# A nanobody against the antiterminator Rof, swap by swap

A lone tyrosine is the only aromatic residue in this site, a surface of mostly β-strands where isoleucines and valines lie among charged side chains. The site belongs to the target, the transcriptional antiterminator Rof from Gammaproteobacteria. All structures and binding outcomes here are computed predictions, and none comes from an experiment.

Target sequence: MTDDYRPVACSQHEAYEYAVLRQSMLDLNWHDEGGNRCRARVVPIDVVTRDRAEYLVVKQEDKVIRSIRLDRIIEAREVAGGEGQLDR

Starting nanobody: EVQLQASGGGLVQAGGSLRLSCAASGRTSSIFLLAWFRQAPGKEREFVTAIIWSKDETSYTDSVKGRFTISRDNAKNTVYLEMNSLKPEDTAVYYCATTELRDGPQAGPEKDYDYWGQGTQVTVSS

The predicted pose of the binder on its target:
């Protein structure tokens, strides 16, 4: 009962939706449901709402699909292959 | 509960094509992902491809990219696997499986999938 989702700021939600639109690779840090720190490079696929929680759906290594609660994401940085694609 | 029925397997010559179907019934609104796995004789079951149930977003293992296409027919609650340019190495029992959206890892190793269909045999002769 104490694991209820807490919505992130509207601006942060919009930033994730924009990242999905751009299909930019992200260097993502988050906590899993056990509180462990996780980090991966991912491509954001979608932002979905289900059961009163919001999730970032990502693809890791062009094959593994993951869903991550938005309120557990610590940091998301755009990763670029060239200078013009580096996170600003 | 979700029930899955895989079909469409058979014997085909190398270079040929087959289409597999996976029909879903029951609580289909709860499905997040549908995936195809395969198991060749003497090998572990391996991931082949997946599609998000509500969105045409797909994932493929490297060995099938460009040859296999996963697609969905919403009206029939059915997912298809179009297999082209088949090789003897594609010979296996093919299984479809689904998972619900949940906190934590979703699509990945077979342990993350909640419901499984019976397999359908695909045999590719040289």
């Amino acid at each position: 009962m104490t694991d209820d989702y807490r919505p992130v700021a509207c601006s942060q939600h919009e930033a994730y939706e924009y990242a999905v639109l751009r299909q930019s690779m992200l260097d993502l840090n988050w906590h899993d449901e056990g509180g462990n720190r996780c980090r991966a490079r991912v491509v954001p696929i979608d932002v979905v709402t289900r059961d009163r929680a919001e999730y970032l759906v990502v693809k890791q290594e062009d094959k593994v699909i993951r869903s991550i609660r938005l309120d557990r994401i610590i940091e998301a940085r755009e990763v670029a292959g060239g200078e013009g694609q580096l996170d600003r | 509960e979700v029930q899955l029925q895989a079909s469409g397997g058979g014997l085909v010559q190398a270079g040929g094509s087959l289409r597999l179907s996976c029909a879903a019934s029951g609580r289909t609104s709860s499905i997040f992902l549908l995936a195809w796995f395969r198991q060749a004789p003497g090998k572990e079951r391996e991931f082949v491809t997946a599609i998000i149930w509500s969105k045409d977003e797909t994932s493929y293992t490297d060995s099938v990219k460009g040859r296999f296409t996963i697609s969905r027919d919403n009206a029939k609650n059915t997912v298809y696997l179009e297999m082209n340019s088949l090789k003897p190495e594609d010979t296996a029992v093919y299984y479809c499986a689904t998972t619900e959206l949940r906190d934590g890892p979703q699509a990945g190793p077979e342990k993350d999938y909640d419901y499984w269909g019976q397999g359908t045999q695909v045999t590719v002769s040289s």

Numbering runs sequentially along each chain, without an antibody scheme. Every swap is made in the binder, on the best design so far, called the baseline. Initially, the binder's three recognition loops, CDR1 to CDR3, converge on target Ile65, and CDR3 also reaches the target's Tyr55.

## 1. K55H and A107S

The predicted effect of this pair is positive. In CDR3, Ala107 already rests on target Ile65 and pairs with its backbone. Serine keeps both interactions, and its hydroxyl adds hydrogen bonds to the backbone of target Lys63 and Ile65. In CDR2, His55 gives up the lysine's bond to the backbone of target Ile45.

The serine is a plausible source of the gain, though this variant cannot separate the swaps. Both are carried forward.

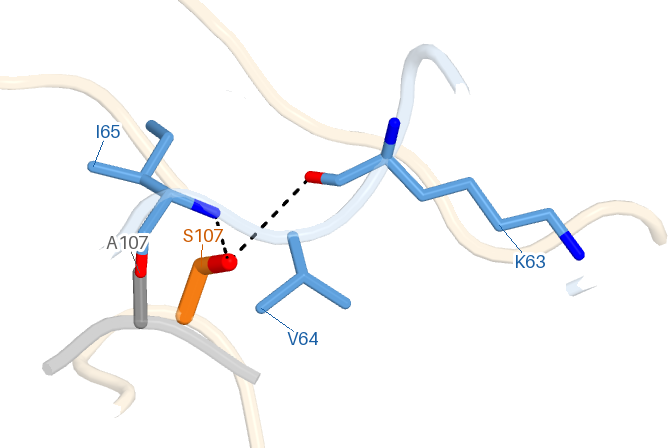
A107S beside target Lys63, Val64 and Ile65, with the old side chain gray, the new one orange and target residues blue. Throughout, dashed lines are the polar contacts of just the one model drawn; the text goes by what most predictions agree on, which may be fewer bonds.

## 2. L101I

Isoleucine makes a better predicted binder and joins the baseline. This CDR3 position lies against target Val48, Arg50 and Tyr55, a patch where an aromatic ring and the arginine's hydrocarbon stem offer nonpolar surface. Isoleucine, which branches closer to the backbone than leucine, keeps those partners and adds target Ser67. Binder Phe32 also settles onto target Ile65, suggesting a snugger fit for the loop as it now stands.

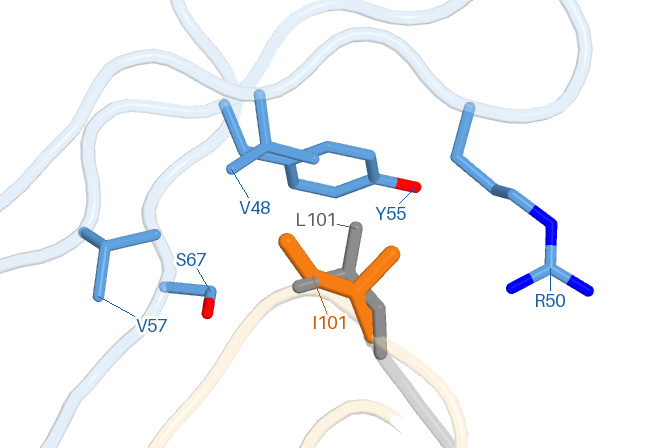
L101I among target Val48, Arg50, Tyr55 and Ser67.

## 3. I101F

Predicted binding is much weaker, so Ile101 stays. Phenylalanine touches the same target residues, but its neighbours suffer: binder Glu100 loses a salt bridge to target Arg50, and binder Asp103 loses a hydrogen bond to the backbone of target Arg69. The larger, rigid ring probably fits only by displacing the surrounding loop.

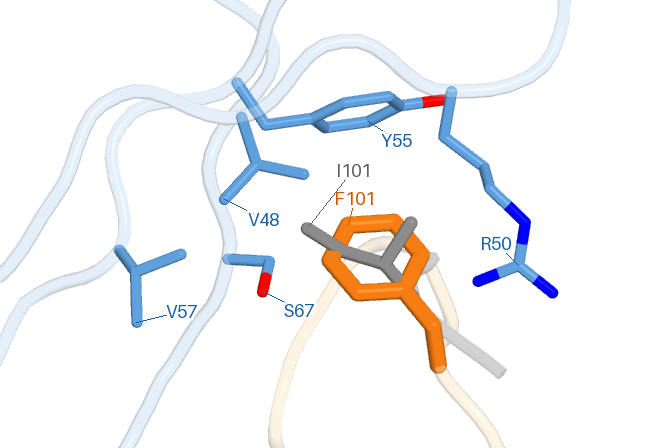
I101F among target Val48, Arg50, Tyr55 and Ser67.

## 4. R102P and S107D

This variant is far inferior by the score and is discarded. In the baseline's CDR3, Arg102 only grazes target Tyr55 and Ser67, while Ser107 bonds to the backbone of target Ile65. No reliable bound arrangement emerges for the variant, so any explanation rests on general chemistry. Proline restricts the backbone and removes its amide hydrogen, and aspartate cannot donate a hydrogen bond as serine's hydroxyl does. Either could unsettle the loop.

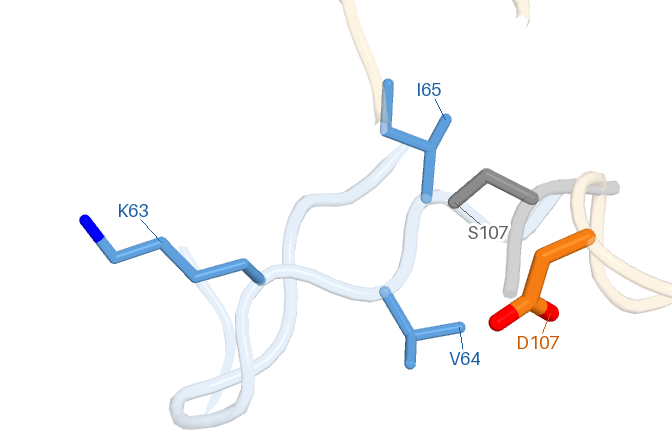
S107D with target Lys63, Val64 and Ile65.

## 5. R27N and D103G

The result is a far poorer predicted binder, and neither swap is kept. Arg27, in CDR1, has no persistent target partner. Asp103, in CDR3, forms a salt bridge with target Arg72 and bonds to the backbone of target Arg69, which glycine has no side chain to do. It is tempting to blame that loss, but the variant cannot be placed on the target with confidence, and two residues change at once.

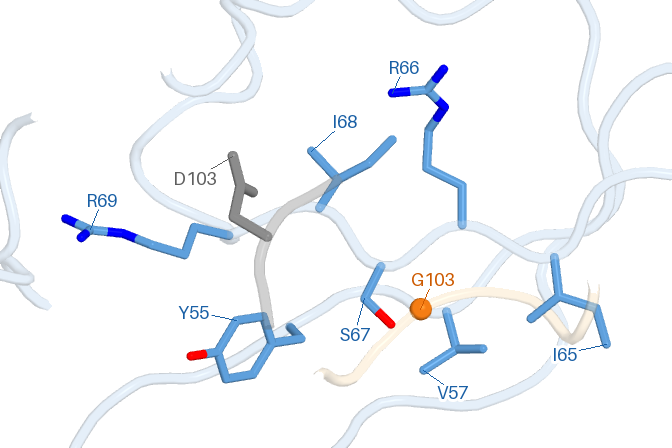
D103G laid onto the earlier design's pose, near target Tyr55, Ser67 and Arg69.

## 6. S30A and E100D

These conservative swaps have a negative predicted effect and are dropped. In CDR1, the backbone of Ser30 bonds to target Arg50, whereas Ala30 merely brushes it. In CDR3, the shorter Asp100 retains glutamate's salt bridge to the same arginine. The lost CDR1 bond may matter, as may binder Phe32 leaving target Ile65, but neither cause is isolated.

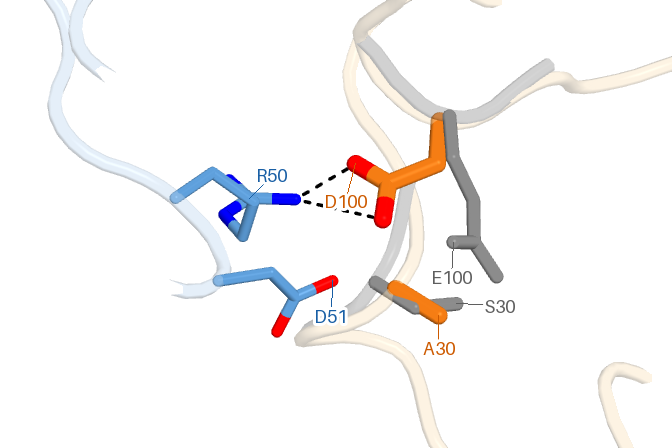
E100D and S30A beside target Arg50 and Asp51.

## 7. S30T and S107G

Predicted binding becomes far weaker, and the baseline stands. Thr30 leans on target Arg50 without serine's backbone hydrogen bond. Gly107 loses all stable contact, including the backbone pairing with target Ile65, and binder Ser59 lets go of target Lys63 and Ile65. Glycine can make backbone bonds, so their disappearance suggests that its flexibility loosens this stretch, though Thr30 may share responsibility for the outcome.

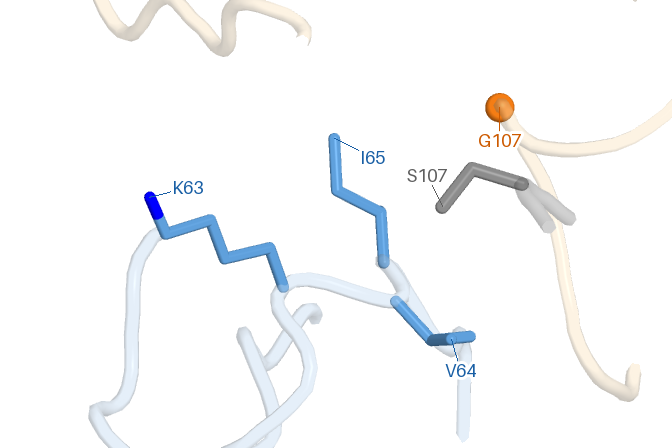
S107G with target Lys63, Val64 and Ile65.

## 8. E100V and R102V

The predicted effect is strongly negative, and both valines are rejected. They flank binder Ile101, replacing a glutamate paired with target Arg50 and an arginine that hardly meets the target. The modelled complex is too uncertain to read new contacts from. Losing the charge pair could hurt, as could stiffening CDR3 with three consecutive β-branched residues.

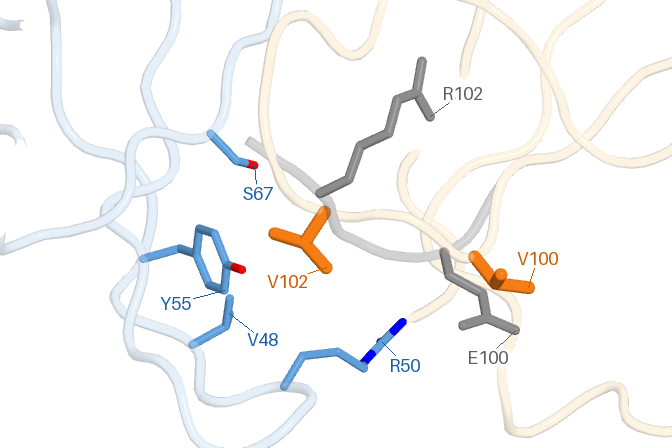
R102V and E100V near target Val48, Arg50, Tyr55 and Ser67.

## 9. E57I and E100Y

By the score, this pair is far inferior and is set aside. Glu57, in CDR2, lies against target Ile45 and forms a salt bridge with target Lys59. Isoleucine preserves only the Ile45 contact. Tyr100, meanwhile, trades a salt bridge with target Arg50 for a glancing touch. Depriving both basic residues of their acidic partners is a likely cost, although each swap's share is unknown.

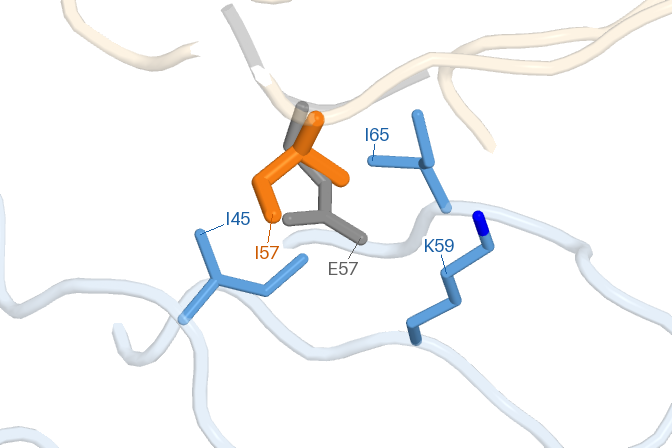
E57I beside target Ile45, Lys59 and Ile65.

## 10. P105V and P109S

Predicted binding is stronger, and both CDR3 swaps enter the baseline. Pro105 rests against target Arg66, whereas Val105 makes backbone hydrogen bonds with target Ser67. The backbone of binder Arg102 now also bonds to Ser67, and that of binder Ser29 to target Arg50. Position 109 has no lasting contact before or after.

Replacing proline frees an amide hydrogen and relaxes the backbone, which may help CDR3 align with the target strand, though either swap could contribute. Binder Glu100 loses its salt bridge to target Arg50, so that pairing appears dispensable here.

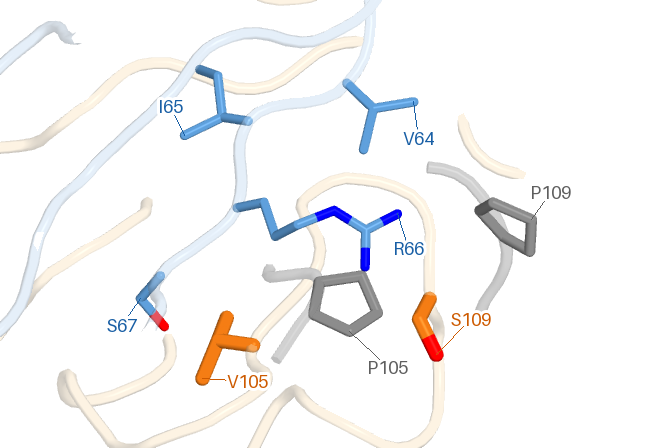
P105V and P109S with target Val64, Ile65, Arg66 and Ser67.

## 11. S29T

The predicted effect is neutral, so Ser29 remains. Threonine adds a methyl group at this CDR1 position and loses the newly acquired backbone bond to target Arg50. That bond seems to contribute little.

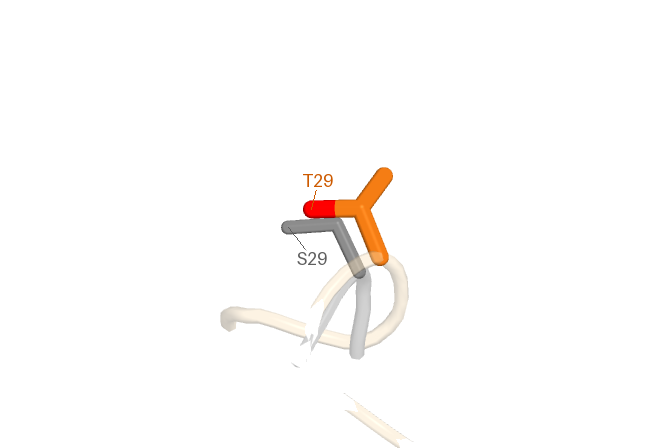
S29T, with no target residue near enough to draw.

## 12. D103G

Predicted binding is essentially unchanged, and the baseline keeps Asp103. Glycine gives up the salt bridge with target Arg72 and the bond to target Arg69, leaving only faint contacts. It also removes a negative charge near target Glu33, which may offset those losses.

This cautions against blaming glycine alone for variant 5. That drop could reflect R27N, the combination, or the earlier loop with its prolines.

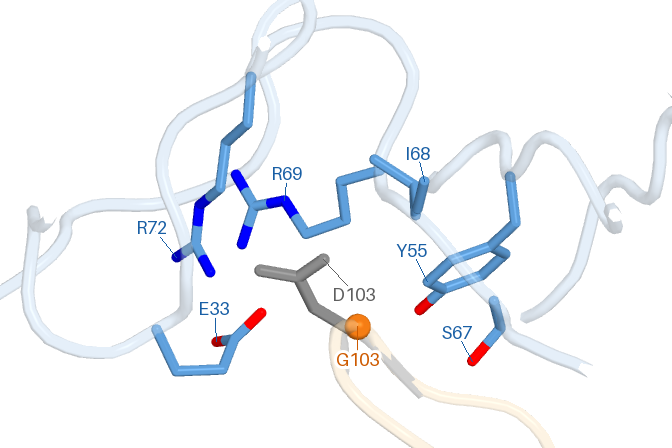
D103G near target Glu33, Tyr55, Arg69 and Arg72.

## 13. Q106R

This variant is level with the baseline by the score and is not adopted. Gln106, in CDR3, lies along target Arg66 and hydrogen-bonds to it. Arginine keeps the packing but loses the bond and brings two positive charges together. Perhaps packing matters more here, with long side chains able to turn their charges toward water.

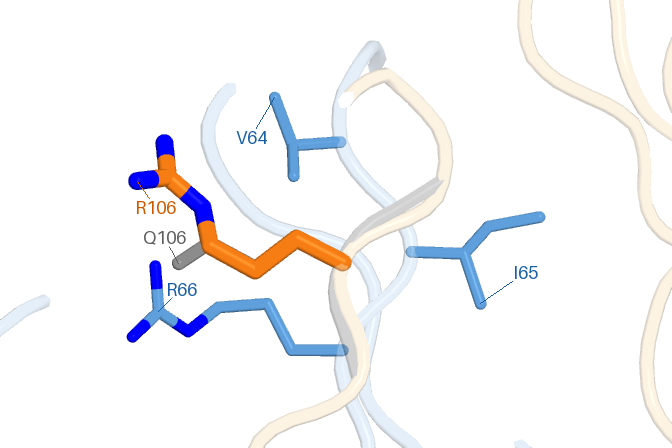
Q106R beside target Val64, Ile65 and Arg66.

## 14. I52V and R102I

Together these give a poorer predicted binder, and neither is retained. The smaller Val52, in CDR2, still touches target Ile65, but binder Leu33 no longer does. Ile102 keeps the backbone bond to target Ser67 and adds packing against target Arg50 and Tyr55, while binder Ile101 loses target Val48. The new contacts may come at the expense of better ones in both hydrophobic patches.

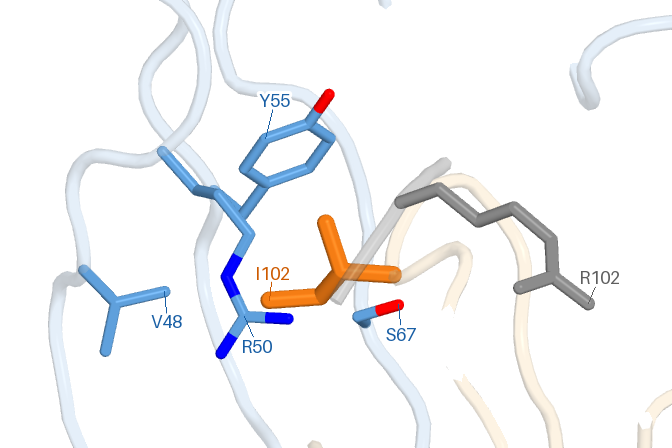
R102I near target Val48, Arg50, Tyr55 and Ser67.

## 15. I101L and Q106R

The pair leaves predicted binding about the same, and the baseline holds. Leu101 covers target Val48, Arg50 and Tyr55 but misses Ser67. Arg106 again lies against target Arg66 without glutamine's hydrogen bond. The packing that survives appears sufficient.

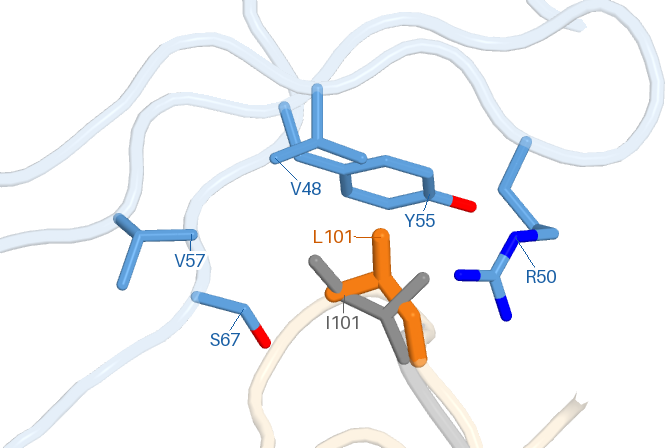
I101L among target Val48, Arg50, Tyr55 and Ser67.

## 16. I101L

Alone, leucine also has a neutral predicted effect, so Ile101 stays. The contact with target Ser67 disappears, along with binder Ser29's bond to target Arg50. Isoleucine's advantage in variant 2 thus seems to depend on context, and may have faded when the prolines were replaced.

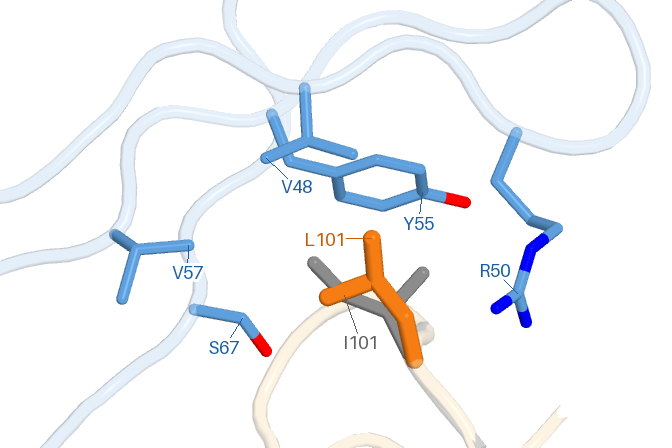
I101L with target Val48, Arg50, Tyr55, Val57 and Ser67.

## 17. I101L and S107A

Predicted binding is weaker, and the pair is dropped. Leu101 makes the same contacts as in variant 16, where it is neutral, so the comparison points to S107A. Alanine keeps the backbone pairing with target Ile65 but loses the hydroxyl's bond and the packing there. Framework salt bridges to target Asp62 and Lys63 also vanish. Serine's hydroxyl probably helps secure this end of the interface, consistent with variants 1, 4 and 7.

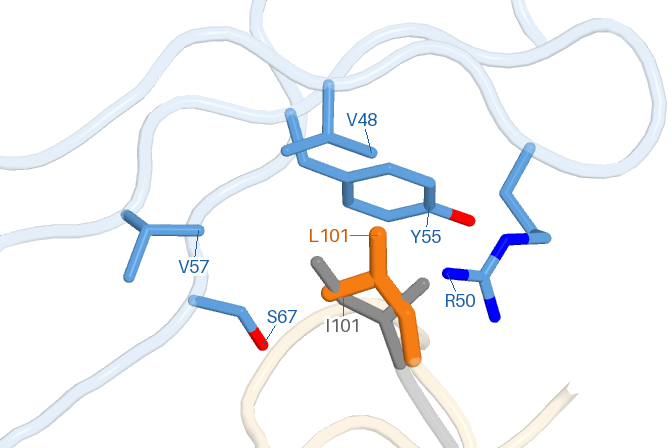
I101L beside target Val48, Arg50 and Tyr55.

## 18. F32L and V105N

This combination is inferior by the score and is not kept. Phe32, in CDR1, spans target Val57 and Ser67, whereas leucine reaches only Val57. Asn105 retains valine's backbone bonds to target Ser67 and adds a side-chain bond and packing. Losing the aromatic ring may outweigh those gains, or asparagine may pay a price for shedding water. The contacts do not settle which.

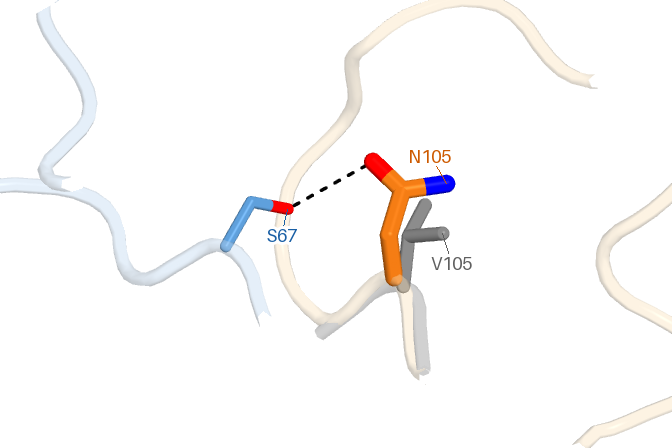
V105N beside target Ser67.

## 19. H55L

Leucine gives a comparable predicted binder, and His55 is retained. Histidine only skims target Ile45 and Asp46, while leucine sits against Asp46. A nonpolar side chain presumably gains little beside a charged one, and this CDR2 position looks peripheral.

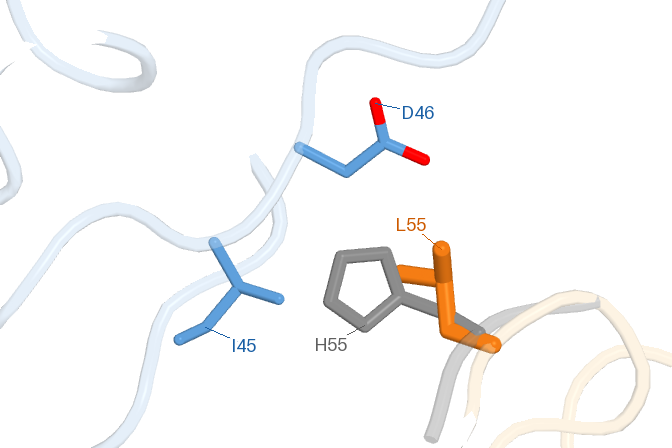
H55L near target Ile45 and Asp46.

## What Rof wants from a binder

The best design is variant 10, a far better predicted binder than the start. It carries K55H, L101I, P105V, A107S and P109S.

Final sequence: EVQLQASGGGLVQAGGSLRLSCAASGRTSSIFLLAWFRQAPGKEREFVTAIIWSHDETSYTDSVKGRFTISRDNAKNTVYLEMNSLKPEDTAVYYCATTEIRDGVQSGSEKDYDYWGQGTQVTVSS

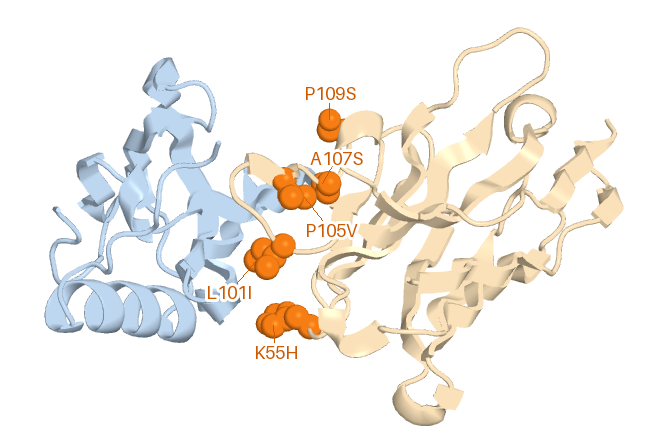
The whole final complex, with the target pale blue, the binder pale orange and side chains that differ from the start as orange spheres.

The predictions favor a CDR3 that pairs its backbone with the target strand from Ile65 to Ser67, using binder Gly104, Val105 and Ser107. The small hydroxyl donor at 107 is the best-supported side-chain preference, and replacing the prolines at 105 and 109 together is also favored.

Around that pairing, they favor a medium aliphatic residue at binder position 101, isoleucine or leucine in the final loop, against target Val48, Arg50 and Tyr55. Binder Phe32, Leu33 and Ile52 supply hydrophobic cover for target Val57 and Ile65, and binder Glu57 offers an acid to target Lys59, although none of these is tested alone. Binder positions 29, 55, 103 and 106 tolerate the single swaps tried.

The predictions clearly disfavor phenylalanine at 101 and removal of the hydroxyl at 107. With less certainty, because the evidence comes from paired swaps, they argue against shrinking Phe32 or Ile52 and against replacing Ser30, Glu57, Glu100 or Arg102 in the binder.